# Designing a minibinder for a bacterial Zn-dependent hydrolase

The target is a bacterial Zn-dependent hydrolase.

Target sequence: MDITSRDNQIVITSDKKEIIFSNPTSIVLDGMIIDFHGEYEKSGFMTTFHEVEGKPLFSLRVEGKNIAYIPTDVLEITENVVDFLGNIDILIIPGNKNSTKIFENLEARMVVPYGEETPLFLSSLGQNIEMVDKYKTKETDFEGEATVFVRVGN

Starting binder sequence: DEDEEFDVLFIRPPDEDYVFVFKIYIYESDEGVKIYIDVEIYDGDGELIDEFEVDVLDDFEDEDEVYREIREIVKDIVEDKLEELRRRRRR

Here is the predicted structure of the unmutated complex.
Amino acid sequence: MDITSRDNQIVITSDKKEIIFSNPTSIVLDGMIIDFHGEYEKSGFMTTFHEVEGKPLFSLRVEGKNIAYIPTDVLEITENVVDFLGNIDILIIPGNKNSTKIFENLEARMVVPYGEETPLFLSSLGQNIEMVDKYKTKETDFEGEATVFVRVGN
Amino acid sequence: DEDEEFDVLFIRPPDEDYVFVFKIYIYESDEGVKIYIDVEIYDGDGELIDEFEVDVLDDFEDEDEVYREIREIVKDIVEDKLEELRRRRRR
């Protein structure tokens, strides 16, 4: 799948269909706005949008990968959060000093921070990652011990 | 016309054991854009418990406005039907 940024929003493209991580309380799933709680399926993409520990969380399944979209930089990582998110292949999270605590308390194979403070997030985790226009995922990204950090922008 | 091009959207509302199936058709014409939606509601045993259709014809300015209207229709249907189903639960 391809990971890009459009208008400071992360976009995942799979089979020419787009998922836009648009707002803290909504996504666009192949053209359909998802902004109320529930489980959704469209175009082979699945998503669950729910409030967990008082915060909006999105859990997605795309190309057999589990994607966690955590559109908050303050979240207590409880058993309820872990149960909701499951195994995390890709973590999409605001990148800042506060959100490093969320990342450190979760196990994710790939992390895609977003926002103006992404450099702070990366430097706080000892990462010096160059920004790219597009990142194309590969299976080896999800099979290693080390977390893969992805920084996209235009 | 209505059988050839449609999107299918499945919704399972939170804390309920229903599945809503929306078959969404969009037709463009000189008079505007018609949105036609077939709705099917299934219970937790997989039985069809409701089925109906909704249509709207309007002068939508662009595709984004069409999808915003679809979202409103879908959301209203889910909310209204859940309220109705709660009232109809048998003893």

Every structure and binding effect described here is computed, and none is measured.

## The first strand and first helix

Q: What does D7→P do in the binder's first strand?

A: The mutant is predicted to bind worse than the starting design, which remains our reference. D7 rests against the target's K42 and forms a salt bridge with it, whereas proline only grazes that lysine. The lost charge pair is a likely cost, and proline is also an awkward fit for a strand.

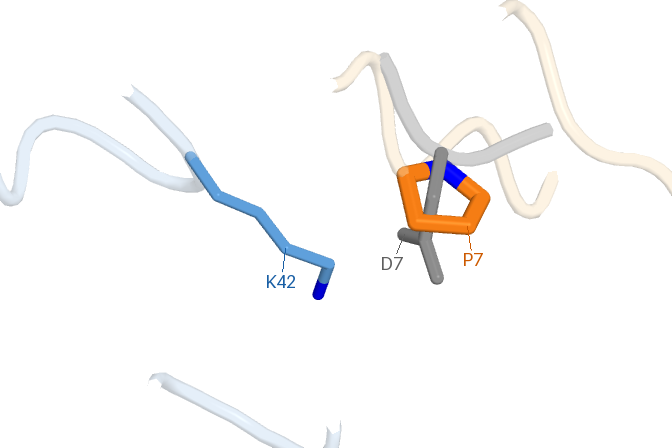
D7→P near target K42, with the old side chain in gray, the new one in orange and target residues in blue. In every panel, a dashed line is a polar contact in that particular model; the text counts only contacts that most of the models share.

Q: How does Y67→K, in the binder's first helix, compare?

A: Predicted binding is about the same, so the reference keeps its tyrosine. Both side chains lie against G31 in a target loop. Glycine has no side chain to match, and lysine's long carbon stem may cover it as adequately as a ring does.

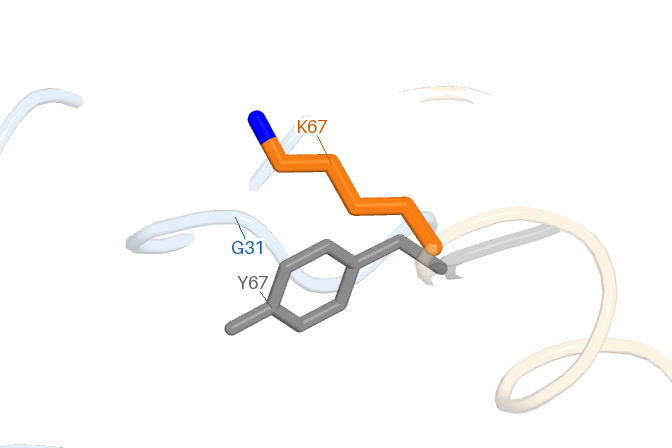
Y67→K beside target G31.

Q: What happens with L9→I, back in the first strand?

A: This mutation is predicted to impair binding. L9 sits against the target's M32, and isoleucine keeps that contact while also reaching K42. The contacts alone do not explain the drop, though branching closer to the backbone may fit less well against the methionine.

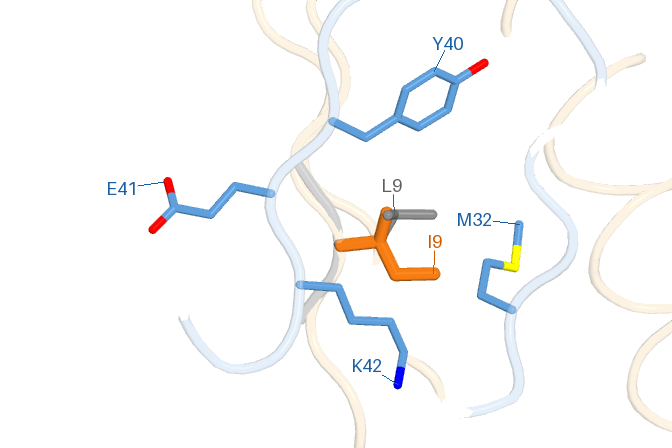
L9→I with target M32, Y40, E41 and K42.

## The loop after the first strand

Q: What is the effect of P14→N in this binder loop?

A: The mutant underperforms the reference in silico. P14 leans on the target's H37. Asparagine does too, and it also touches and hydrogen-bonds to target H50, while binder I11 picks up target F36. These gains may fail to make up for the stiffness proline gives the loop.

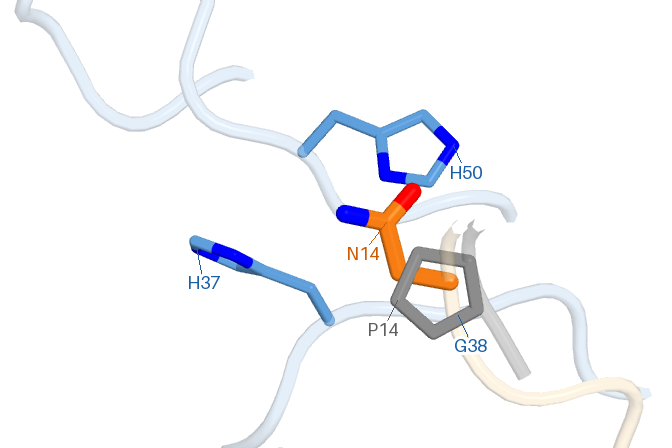
P14→N with target H37, G38 and H50.

Q: And the smaller serine, P14→S?

A: Predicted binding is weaker. Serine retains the contact with target H37, binder I11 again reaches target F36, and binder K75 gains a salt bridge to target D35. Both replacements preserve the histidine contact, which suggests that proline contributes through its ring shape or its restraint of the backbone. P14 stays.

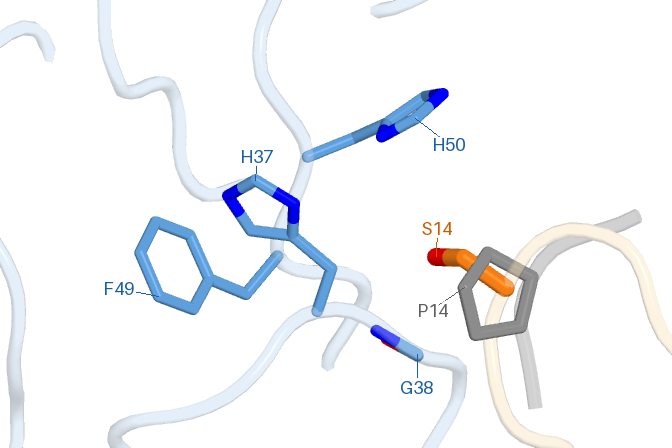
P14→S with target H37, G38, F49 and H50.

## Helix position 71 and the middle of the strand

Q: How does the binder respond to R71→F in its first helix?

A: It is predicted to bind far worse. R71 lies against the target's I33 and D35 and forms a salt bridge with the aspartate. Phenylalanine spreads across target M32, I33, I34, D35 and F36, but cannot pair with a charge. Binder K75 now bridges to D35, apparently without replacing what arginine supplies.

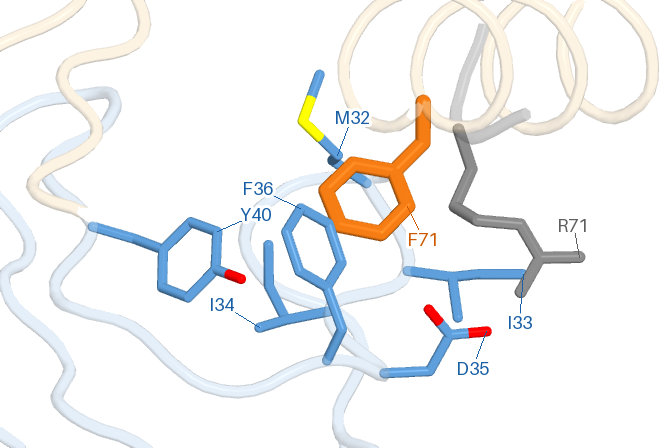
R71→F with target M32, I33, I34, D35, F36 and Y40.

Q: What about F10→I in the first strand?

A: Predicted binding is essentially unchanged, and the mutation is not carried forward. Like phenylalanine, isoleucine rests on the target's E41 and shares a backbone hydrogen bond with it. That bond is the kind that joins neighboring strands, and it does not seem to need an aromatic side chain here.

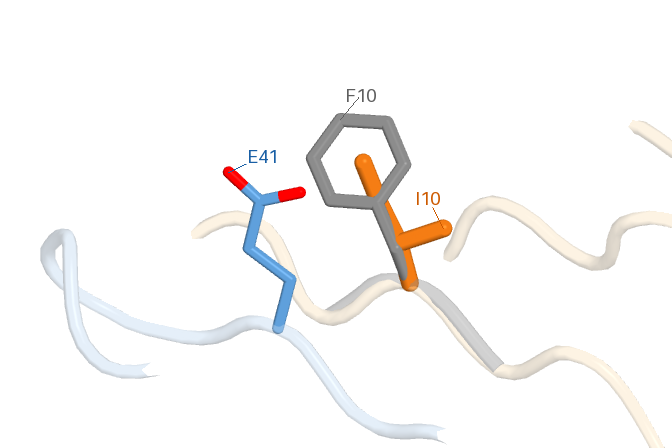
F10→I beside target E41.

Q: Further along the strand, what comes of R12→D?

A: The mutation is predicted to impair binding severely. R12 makes a backbone hydrogen bond with the target's E39 and lays its side chain against it. The mutant yields no reliable bound arrangement, so its contacts cannot be read. Repulsion between aspartate and E39 is a plausible cause.

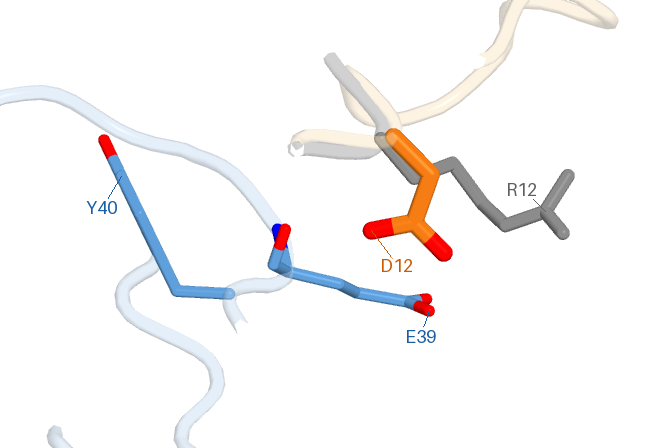
R12→D laid onto the reference's pose, with target E39 and Y40.

Q: How does an uncharged side chain fare there, in R12→M?

A: This mutant is predicted to bind worse than the reference. Methionine contacts target F36 in place of E39, and the binder shifts. Its F6 now meets target E41, and its V8 meets target M32 and K42.

Meanwhile, binder D7 stops packing against K42, L9 leaves M32, and F10 loses its backbone bond to E41. Arginine may therefore help hold the whole strand in position.

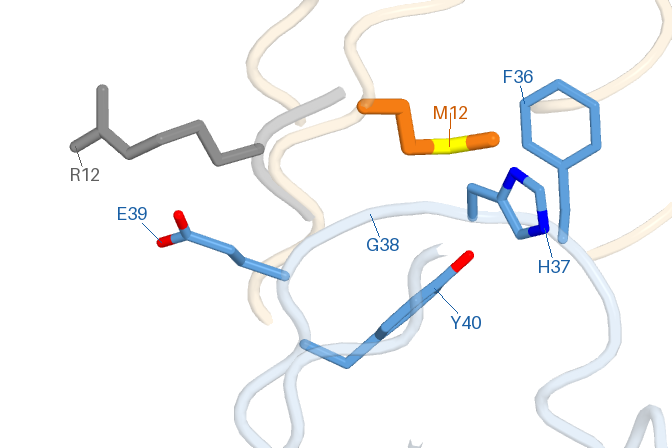
R12→M with target F36, H37, G38, E39 and Y40.

Q: Returning to the helix, what does R71→V do?

A: Predicted binding is much weaker. Valine touches the target's M32 and I33 but gives up D35, which binder K75 again takes as a partner. With large and small hydrophobic replacements faring alike, the likeliest common cause is the loss of arginine's own salt bridge.

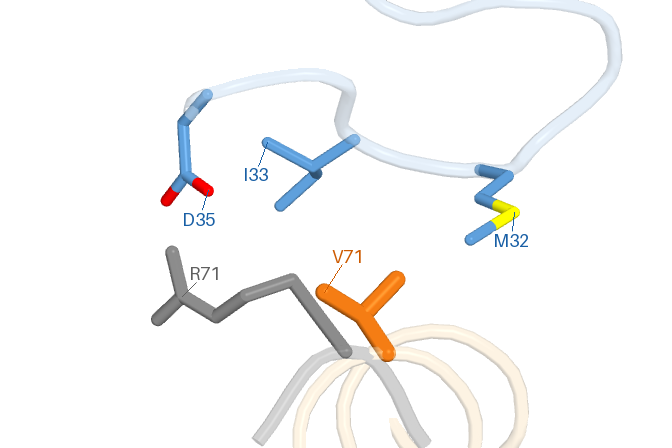
R71→V with target M32, I33 and D35.

## Strand positions 7 to 12

Q: What follows from V8→T in the binder's first strand?

A: The mutant performs about as well as the reference in silico, so valine stays. Either residue only brushes the target's E41 and K42. Threonine has nearly the same shape as valine, and its hydroxyl finds no evident partner on the target.

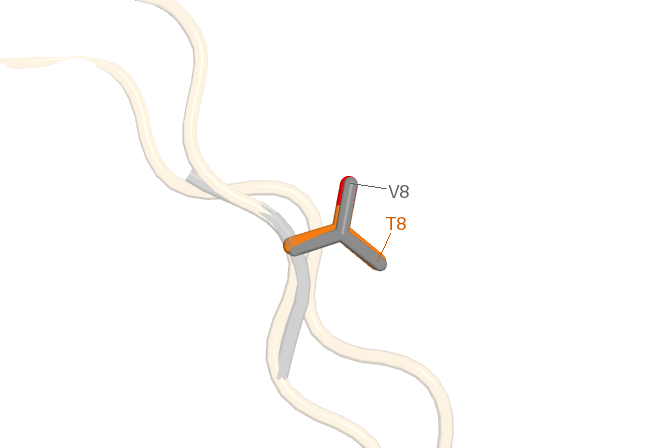
Close-up of V8→T, with no target residue near enough to draw.

Q: Next door, what does L9→P do?

A: The binder is predicted to bind much worse. Leucine lies against target M32, but the proline mutant cannot be placed on the target with confidence. Proline lacks both leucine's reach and a backbone NH, so it probably sacrifices the hydrophobic fit and distorts the strand.

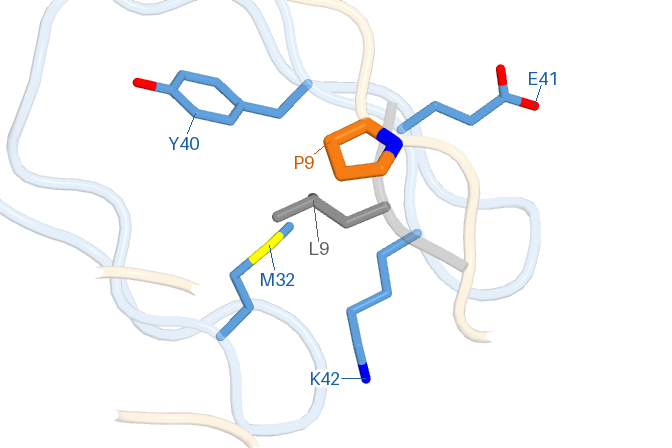
L9→P with target M32, Y40, E41 and K42.

Q: How does F10→K compare with the reference?

A: It is predicted to improve binding, and this mutant becomes the new reference. Lysine keeps the backbone hydrogen bond to target E41, although phenylalanine's packing against that residue is lost.

Since isoleucine makes little difference here, the gain may come from placing a positive charge near the acidic E41 and E39. K10 shows no salt bridge, however, so the contacts do not confirm this explanation.

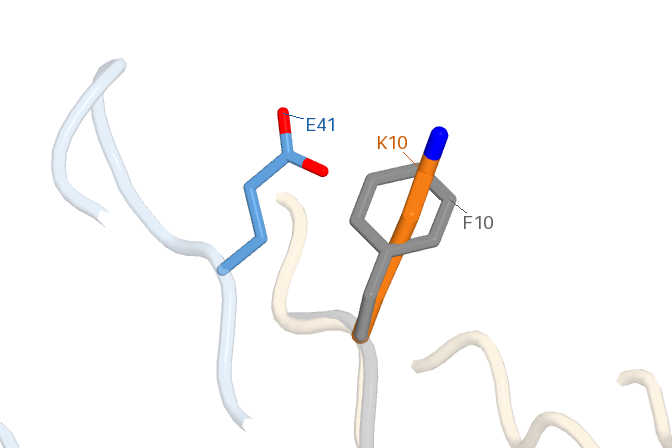
F10→K beside target E41.

Q: With K10 in place, what is the effect of R12→H?

A: The mutant underperforms by a wide margin in silico. In the current reference, R12 has a salt bridge to target E39 as well as its packing and backbone bond. Histidine, shorter and mostly neutral, loses only the bridge. Together with the aspartate and methionine mutants, this points to a preference for a long, positive side chain.

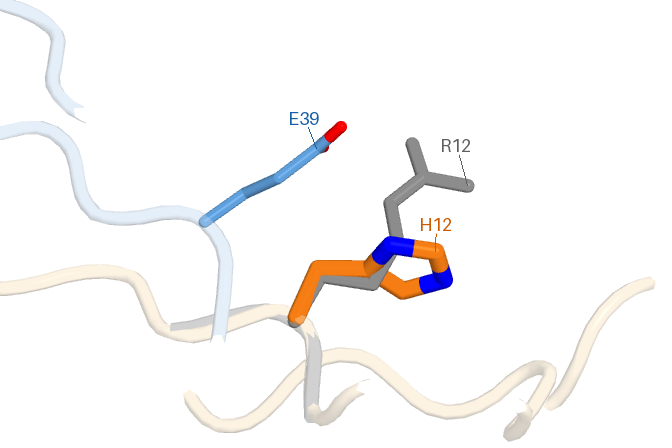
R12→H beside target E39.

Q: What happens when V8→E adds a charge to the strand?

A: Predicted binding hardly moves, and the reference is unchanged. Valine has only glancing contact with target E41, K42 and S43, and glutamate just skims E41 and K42. As with threonine, this position seems too loosely engaged for its chemistry to matter much.

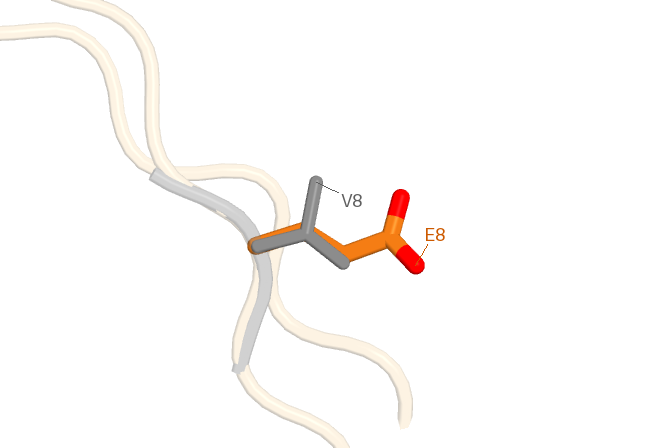
Close-up of V8→E, with no target residue near enough to draw.

Q: What does lengthening a side chain with D7→E do?

A: The mutant is predicted to bind better and takes over as the reference, carrying both E7 and K10. D7 packs and forms a salt bridge with target K42, but it also sits near the target's negatively charged D30. Glutamate keeps both interactions with K42 without that close approach. Its extra methylene probably lets it ease the repulsion while holding on to the lysine.

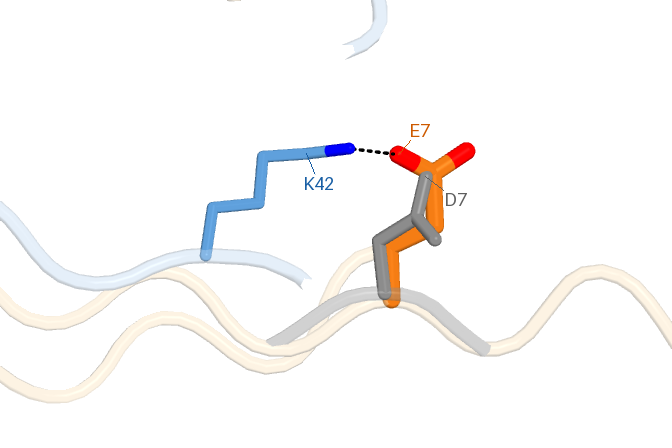
D7→E beside target K42.

Q: On this background, how does L9→V fare?

A: Predicted binding is far weaker, so leucine is retained. L9 now touches target M32 and K42, as does valine, but in the mutant the binder's helix residue I70 loses its contact with M32. The shorter side chain may loosen the cluster that strand and helix form around the methionine. Isoleucine also branches at its first side-chain carbon, so shape may matter along with size.

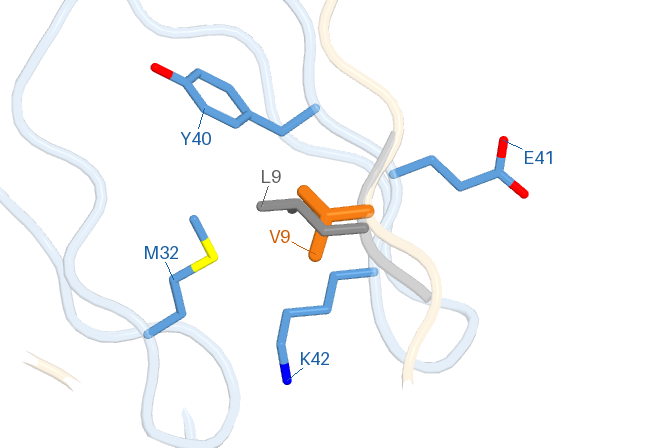
L9→V with target M32, Y40, E41 and K42.

## The whole interface

The best design overall combines F10→K and D7→E. It is predicted to bind better than the starting design, and its interface is modelled with confidence.

Final binder sequence: DEDEEFEVLKIRPPDEDYVFVFKIYIYESDEGVKIYIDVEIYDGDGELIDEFEVDVLDDFEDEDEVYREIREIVKDIVEDKLEELRRRRRR

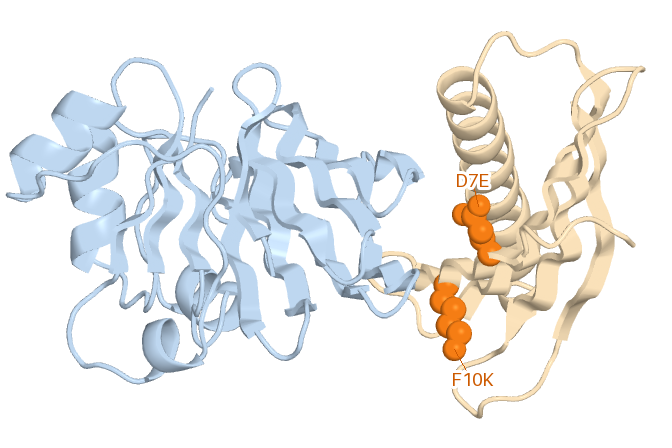
The final complex, with the target in pale blue, the binder in pale orange and the side chains changed by D7→E and F10→K as orange spheres.

The predictions favor a binder strand that runs alongside the target's E39 to K42, with backbone hydrogen bonds from binder positions 10 and 12, and charges that complement the target. Arginine is preferred at 12 for E39, lysine at 10 near E41, and glutamate at 7 to pair with K42 while staying clear of D30. On the helix, R71 supplies the favored partner for target D35.

Target M32 is the hydrophobic center, surrounded in the final model by binder L9, I70, R71 and V74. Leucine is the best of the residues tried at 9, and proline the best at 14, against target H37. Binder I11 on target Y40 and K75 on target F36 also belong to the interface, though neither is tested by mutation. Positions 8 and 67 tolerate the replacements tried.

The predictions argue against proline at strand positions 7 and 9, isoleucine or valine at 9, small polar residues at 14, and giving up the arginine at 12 or 71. They favor matched charge and side-chain shape over simply touching more of the target.